A tryptophan, with its broad indole ring, marks a helical site on a response regulator from Xanthocytophaga. Acidic side chains and cysteines share its helix, and a loop from much later in the chain lies alongside. The binder was a helical minibinder of 65 residues. All structures and effects on binding described here came from computer prediction, and none was measured in a laboratory.

Target sequence, possibly one domain of the protein: MISIPTQQILLIEDNADYRWELACCLETSLSNCQIVTLSENEQALAWLSYAPIQPDLILWSVDMMLRDNFQQIVAIRNNSVCKYVPIVGLADYCNEEWILRCYRMGVKAYVVKPHSKGECLALERIIESFQPITTRPTYV

Starting binder sequence: MPKPETAEEVKAAFKQTAKEAHRAGASSEEMYREFLRRVGDPDTPELIKAYKHVYGMYKRFFKDN

In silico complex, binder last:
């Protein structure tokens, strides 16, 4: 029997309905993931600092990152424990200035928030690209 | 299964049903019918609102068209 590691994803989104909807869709469609949600920017560094296992990926609402002028991202990148966790930005729409600012701050991808089954497919492919490529046999 | 008494329990029931249906290869319609069977009819304004929210999300993210 081969044990497949669970991908841990941190989702930061302040809209409670959308936060739940997206987490539900992703957990259902991605065969081996667990999603932890936060509703406020200020929770991110503390959560990451005390998490027993670092997430494989952070999904972060771009309007929230803009709201605090990327201060939480800067704080994360200065922390020795969590500074390398990849961040994907989720935005309501494409905006050239916002895209450039995200990339300058080290955000790995800028994705329009999905609102349908088909639109979730593109996000799922991006999430899968951050999975660890390690297969560990279990004792037999 | 006990009938859910809160919006959060309705949402949890939907997520669990959807995960099980996905693993079993069931259609989205089969999944939604099973969810309704598990949770029963809503009998409070809170539950009615939660059922409507879940139905809207099912239509957008799960239902095949």
């Amino acid at each position: 029997m081969i044990s497949i590691p669970t991908q841990q994803i941190l989702l930061i989104e302040d809209n409670a309905d959308y936060r739940w909807e997206l987490a539900c869709c992703l957990e259902t469609s991605l065969s081996n993931c667990q999603i932890v949600t936060l509703s406020e920017n200020e929770q991110a560094l503390a959560w990451l600092s005390y998490a027993p296992i670092q997430p494989d990926l952070i999904l972060w609402s771009v309007d929230m990152m803009l709201r605090d002028n990327f201060q939480q991202i800067v704080a994360i990148r200065n922390n020795s424990v969590c500074k390398y966790v990849p961040i994907v930005g989720l935005a309501d729409y494409c905006n050239e200035e916002w895209i450039l600012r995200c990339y300058r701050m080290g955000v790995k991808a800028y994705v329009v928030k999905p609102h349908s089954k088909g639109e979730c497919l593109a996000l799922e492919r991006i999430i899968e690209s951050f999975q660890p490529i390690t297969t560990r046999p279990t004792y037999v | 299964m006990p009938k859910p008494e809160t919006a959060e329990e309705v949402k949890a029931a939907f997520k669990q049903t959807a995960k099980e249906a996905h693993r079993a290869g069931a259609s989205s319609e089969e999944m939604y019918r099973e969810f309704l069977r598990r949770v029963g009819d809503p009998d409070t304004p809170e539950l009615i609102k939660a059922y409507k929210h879940v139905y809207g999300m099912y239509k957008r993210f799960f239902k095949d068209n």

In the starting model, the binder's first helix ran along the target's W20, C24, E27 and T28. Its third helix met D17, W20, E21, C25 and T28, and also reached the target's P114 to K117 and C120. Each design was made from the current lead, the best so far, and compared with it.

## Design 1: H53Y and N65D

The predicted effect of H53Y with N65D was stronger binding. In the binder's third helix, Y53 kept the histidine's contacts with the target's D17, W20 and E21, including the hydrogen bond to E21. The binder's F61 now reached E21 too, while position 65 made no lasting contact before or after. A larger ring may have filled the site better, though neither substitution was tested alone. This design became the current lead.

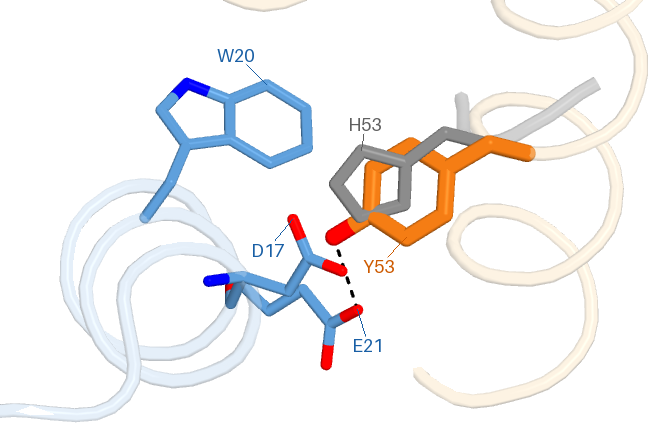
H53Y beside the target's D17, W20 and E21, with the old side chain gray, the new one orange and target residues blue. In every panel, a dashed line is a polar contact in that particular model; only those that persist from model to model count as bonds in the text.

## Design 2: A7K and K15Q

When A7K and K15Q were introduced, the predicted verdict for binding was impairment. In the first helix, K7 formed a new salt bridge with the target's D17, while Q15 traded the lysine's salt bridge with E27 for hydrogen bonds to E27 and W20. Farther along, the binder's A18 lost touch with the target's T28, and H22 lost a hydrogen bond to that residue's backbone. Those losses may have outweighed the gains, and the lead stayed unchanged.

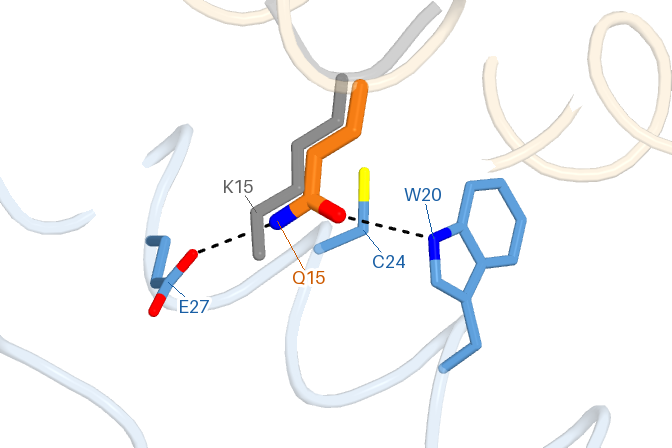
K15Q with the target's W20, C24 and E27.

## Design 3: F61L and F62T

With F61L and F62T made, the binder was expected to bind the target far worse. At the end of the third helix, F61 had nestled among the target's E21, C25, P114, H115, S116 and C120, while F62 covered C24, C25 and T28. The variant could not be placed reliably, plausibly because two smaller side chains left too much of this surface uncovered. It was set aside.

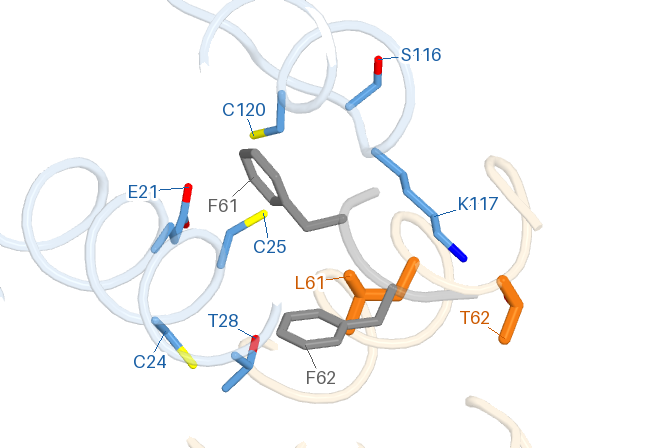
F61L and F62T, overlaid on the earlier design's pose, near the target's C24, C25, T28 and C120.

## Design 4: F61Y and D64E

Under F61Y and D64E, predicted affinity went down sharply. The binder's E64 preserved the salt bridge to the target's K117. Y61 gained a hydrogen bond to E21 but lost P114, and the neighboring binder residue F62 came away from C24 and T28. Accommodating the hydroxyl may have shifted the helix end, although the longer acid could also have contributed. Neither substitution was kept.

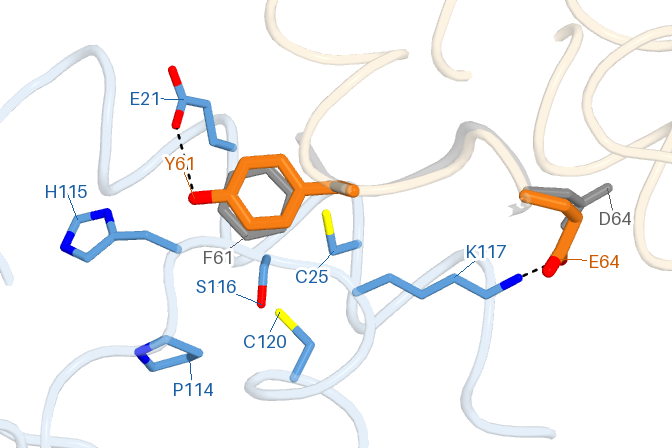
F61Y and D64E with the target's E21, C25, P114 and K117.

## Design 5: F14N and K15A

The modelled outcome of F14N and K15A for engagement of the target was a large loss. The binder's F14 had rested against the target's W20 and C24, and K15 had touched C24 while pairing with E27. No dependable binding arrangement emerged. Removing a nonpolar ring and a charge partner together probably left the first helix little to hold, and the lead stood.

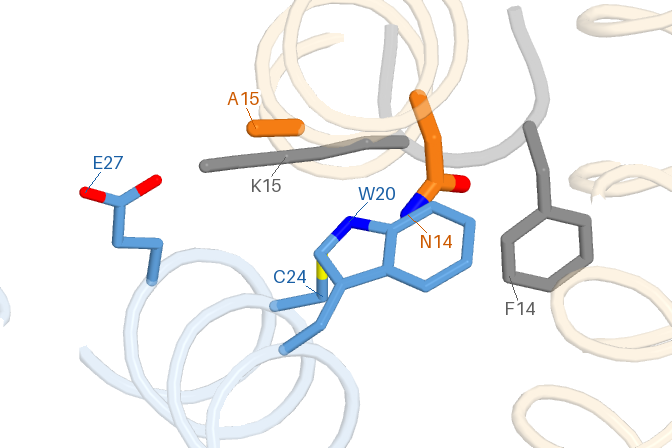
F14N and K15A near the target's W20, C24 and E27.

## Design 6: M57W and F61T

The expected effect of M57W and F61T was much weaker binding. The binder's W57 added the target's C24 and C25 to the methionine's contacts with W20 and E21. However, T61 gave up all the phenylalanine's partners and touched only K117, while the binder's R60 lost its salt bridge to E21. Extra bulk one turn away apparently could not replace the ring at 61, and the pair was dropped.

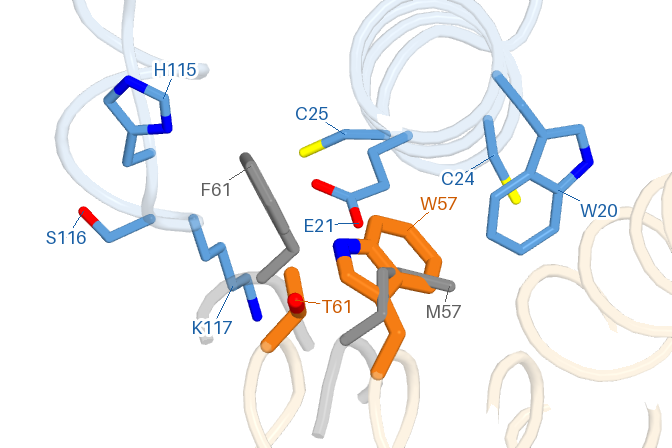
M57W and F61T with the target's W20, E21, C25 and K117.

## Design 7: K15P and R60I

Introducing K15P and R60I brought a predicted verdict of severe impairment. The binder's K15 and R60 had formed salt bridges with the target's E27 and E21, respectively, and neither replacement carried a charge. Proline also lacks the backbone NH that a helix needs. Either problem could explain why the model found no convincing complex, and the lead was retained.

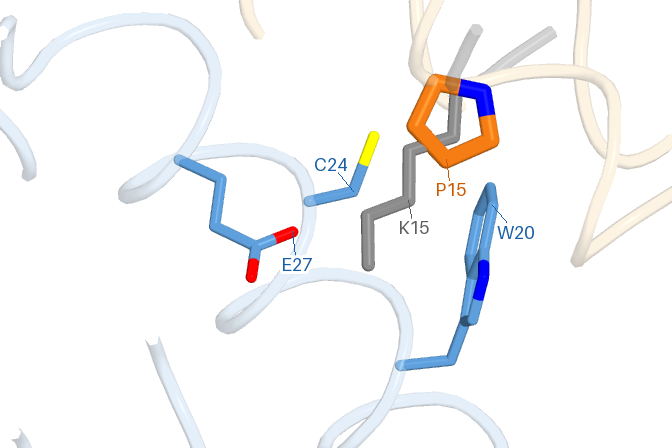
K15P near the target's W20, C24 and E27.

## Design 8: K15Q, E29T and D64S

With K15Q, E29T and D64S made, the binder was predicted to bind better. Its Q15 and S64 replaced salt bridges with hydrogen bonds to the target's E27 and K117, while position 29, in the second helix, remained off the interface. The binder's K11 gained a backbone hydrogen bond with W20 and K19 reached E27, though A18 and F62 slipped from T28 and C25, respectively.

These contacts did not clearly explain the gain. K15Q had also appeared in the less favorable design 2, so its own effect remained uncertain. All three substitutions entered the current lead.

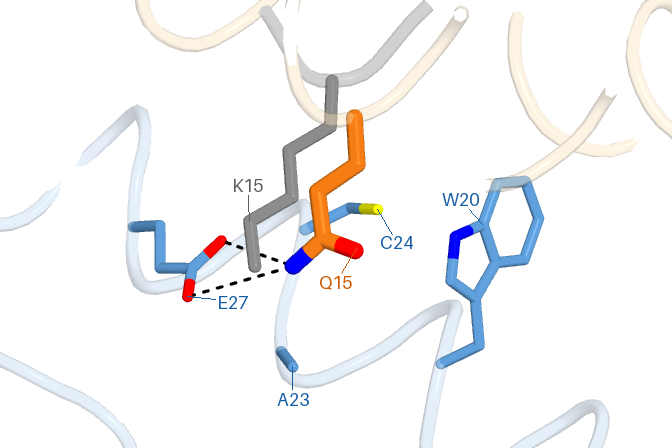
K15Q with the target's W20, A23, C24 and E27.

## Design 9: A18Q and H22T

Under A18Q and H22T, computed affinity fell steeply. The binder's A18 had only grazed the target's T28, whereas H22 had leaned on it and hydrogen-bonded to its backbone. The variant's placement was uncertain. Threonine may have been too short to reach that backbone, or glutamine too large for the alanine's space. Neither was carried forward.

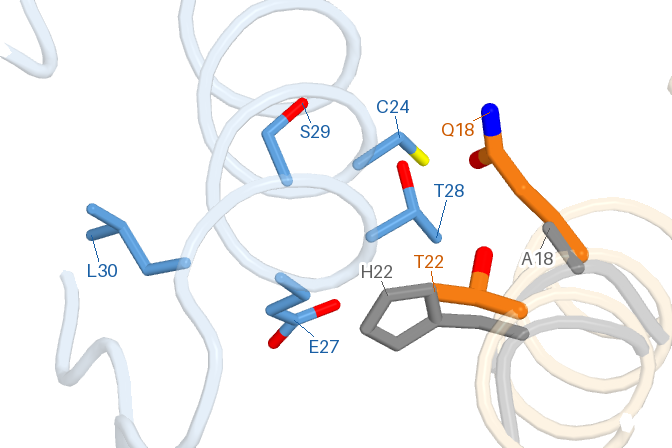
A18Q and H22T, superimposed on the earlier design's pose, near the target's E27, T28 and L30.

## Design 10: K19E, H22R and F61L

The predicted outcome of K19E, H22R and F61L for target engagement was a heavy loss. With no trustworthy model of the complex, the cause could only be inferred. The binder's E19 put an acid where lysine had touched the target's acidic E27, R22 altered the side chain that met T28, and L61 again removed the ring beside C25 and C120. The lead did not change.

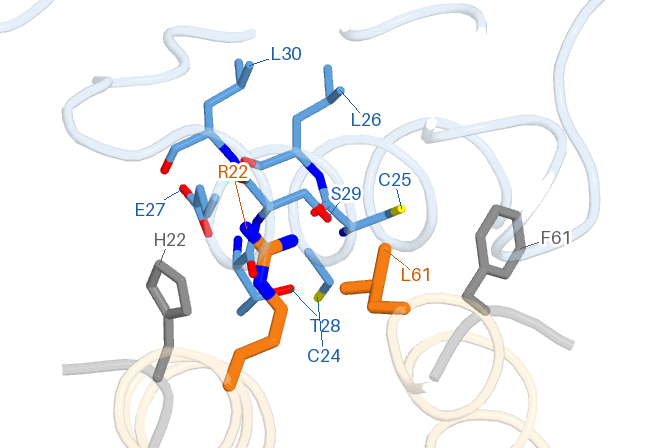
H22R and F61L, laid over the earlier design's pose, near the target's C25, T28 and L30.

## Design 11: F14Y and K19F

The computed effect of F14Y and K19F was that binding became much weaker. The binder's Y14 still lay against the target's W20, and Q15 gained a hydrogen bond to it, but F19 merely brushed E27 and T28. The contacts changed too little to explain so large a drop. A buried hydroxyl or the loss of a positive charge near E27 might have been costly. Both substitutions were discarded.

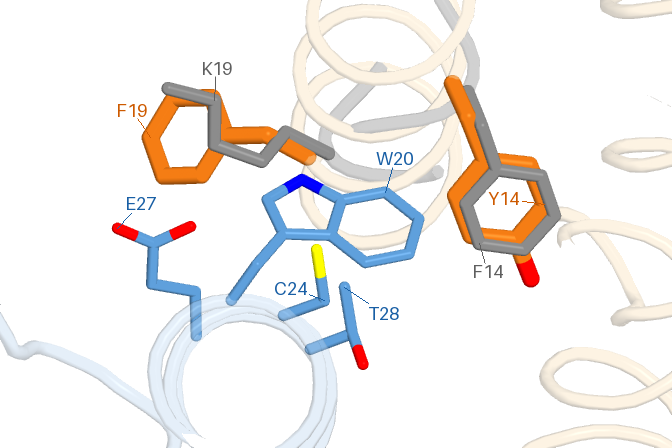
F14Y and K19F with the target's W20, C24, E27 and T28.

## Design 12: K11R and Y53V

Once K11R and Y53V were introduced, the computed verdict was a major impairment of binding. The binder's R11 reproduced the lysine's salt bridge with the target's D17 and its contacts with W20. V53, however, lost D17 and E21 and scarcely reached W20, and the binder's F61 lost P114. Shrinking the tyrosine seemed the likelier cause, and the lead stayed in place.

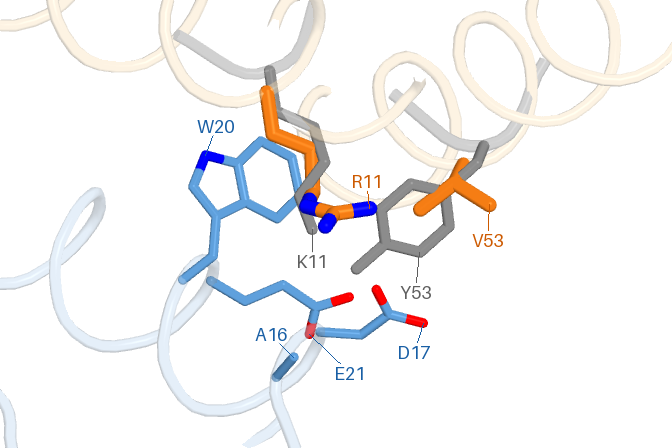
K11R and Y53V with the target's D17, W20 and E21.

## Design 13: Q15R and H22K

With Q15R and H22K made, the binder was expected to bind the target better. Its R15 restored the salt bridge to the target's E27, lay across W20 and C24, and hydrogen-bonded to the backbone of I35. K22 kept the histidine's interactions with T28 and added a hydrogen bond to the backbone of L30. Both long, positive side chains seemed well suited to reaching backbone carbonyls at the edge of the site. Together they formed the new lead.

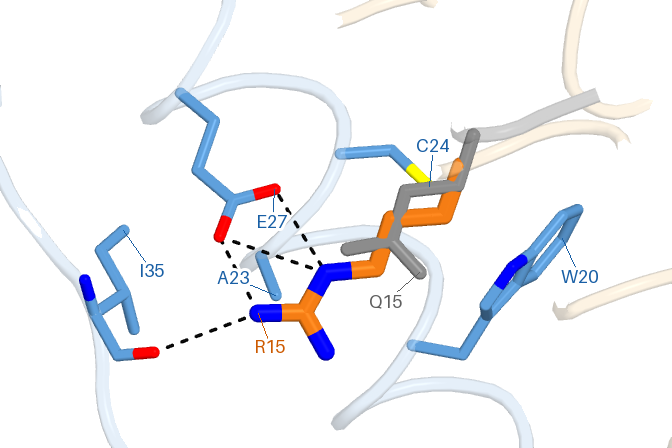
Q15R with the target's W20, C24, E27 and I35.

## Design 14: A7K and S64D

Under A7K and S64D, predicted affinity went up. The binder's K7, replacing an alanine with no stable contact, formed a salt bridge to the target's D17. S64 had by now only a faint contact with K117, and aspartate restored the original salt bridge. These charge pairs at opposite ends of the binder apparently outweighed the new proximity of its E8 to the like-charged D17. A7K had thus appeared in both a gain and a loss, with different companions. This design became the current lead.

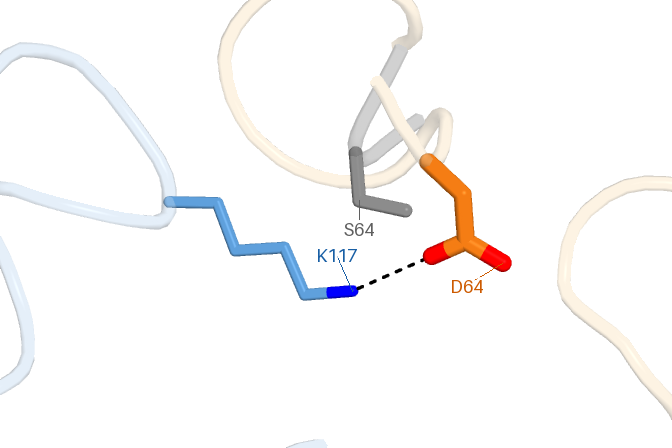
S64D beside the target's K117.

## Design 15: K22E and F61Y

The modelled outcome of K22E and F61Y for engagement was a large loss. The binder's E22 still touched the target's T28 but lost the hydrogen bonds to the T28 and L30 backbone, as a carboxylate cannot donate to carbonyls. Y61 again bonded to E21, this time losing both P114 and S116. Either change could have contributed, and neither was adopted.

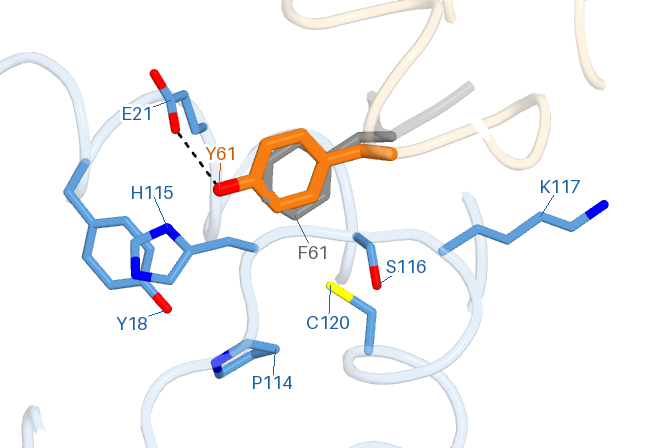
F61Y with the target's E21, P114, H115, S116 and C120.

## Design 16: A12M, R60N and F61Y

The predicted effect of A12M, R60N and F61Y was far weaker binding, and the model could not settle on a placement. The binder's A12 had only skimmed the target's W20, so methionine may have crowded it. N60 lacked the charge to pair with E21, and Y61 once more added a hydroxyl to the ring beside C25 and C120. The lead was kept.

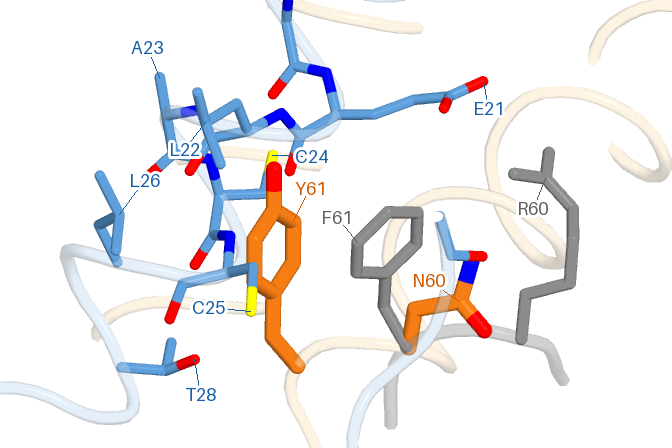
R60N and F61Y, overlaid on the earlier design's pose, near the target's E21, C25 and H115.

## Design 17: K11E and F61N

When K11E and F61N were introduced, the predicted verdict was severe impairment, with no credible bound arrangement. The binder's E11 reversed a charge that had paired with the target's D17, inviting repulsion. N61 offered a small polar amide where a ring had spanned from C25 to the P114 loop. Both were plausible liabilities, and neither was retained.

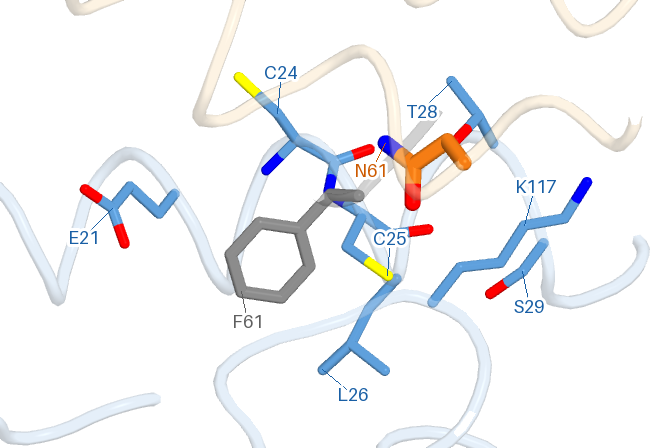
F61N, superimposed on the earlier design's pose, near the target's E21, C25 and K117.

## Design 18: R15K and F62H

With R15K and F62H made, the binder was predicted to bind far worse, and its position on the target was unresolved. Lysine kept the charge at binder position 15 but may not have matched arginine's reach from the target's E27 to I35. Since earlier leads had tolerated lysine there, suspicion also fell on the smaller, more polar H62, replacing a ring that covered C24 and T28. The lead remained.

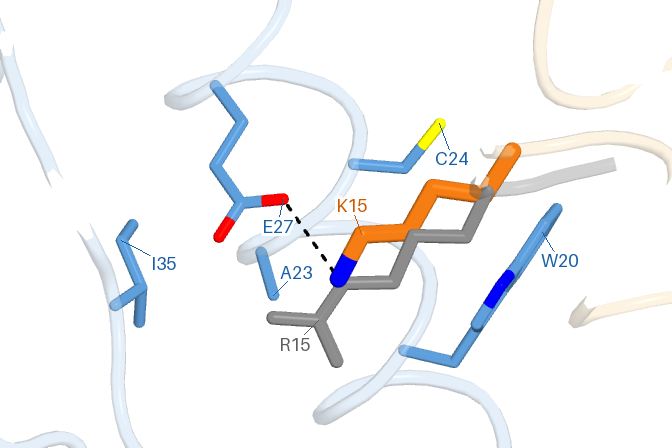
R15K near the target's W20, C24, E27 and I35.

## What the predictions favored

Design 14 was the best overall, with a confidently modelled interface and far better predicted binding than the start. It carried A7K, K15R, H22K, E29T, H53Y and N65D.

Final binder sequence: MPKPETKEEVKAAFRQTAKEAKRAGASSTEMYREFLRRVGDPDTPELIKAYKYVYGMYKRFFKDD

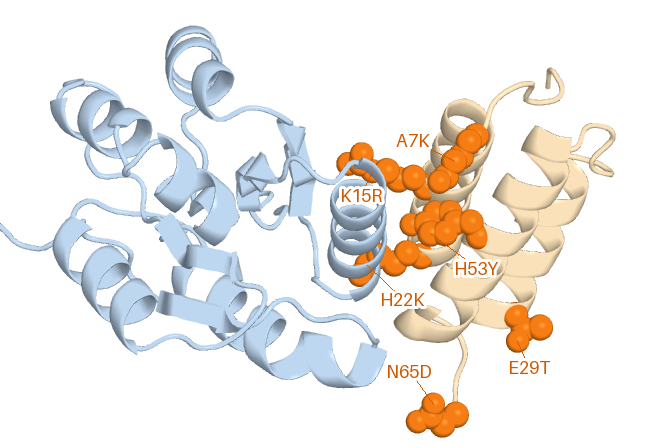
The whole final complex, with the target pale blue, the binder pale orange and side chains that differ from the start as orange spheres.

Substitutions always came in groups, so preferences at single positions remained inferences. The predictions favored a largely nonpolar center, with the binder's F14, V54 and M57 against the target's W20, and Y53 covering W20 while hydrogen-bonding to E21. They favored phenylalanine at binder position 61, between the target's C25, C120 and P114 loop, and at 62, over C24 and T28. Every design that replaced F14, F61 or F62 fared far worse in the models, even with tyrosine.

Around that center, the predictions favored complementary charges: the binder's K7 and K11 for the target's D17, R60 for E21, R15 and K19 near E27, and D64 for K117. Long hydrogen-bond donors at binder positions 15 and 22 suited the target's backbone at I35, T28 and L30. The changes to avoid, by these predictions, were acids at binder positions 11, 19 or 22, loss of the charge at 60, proline within the first helix, and smaller or more polar replacements for the aromatic rings.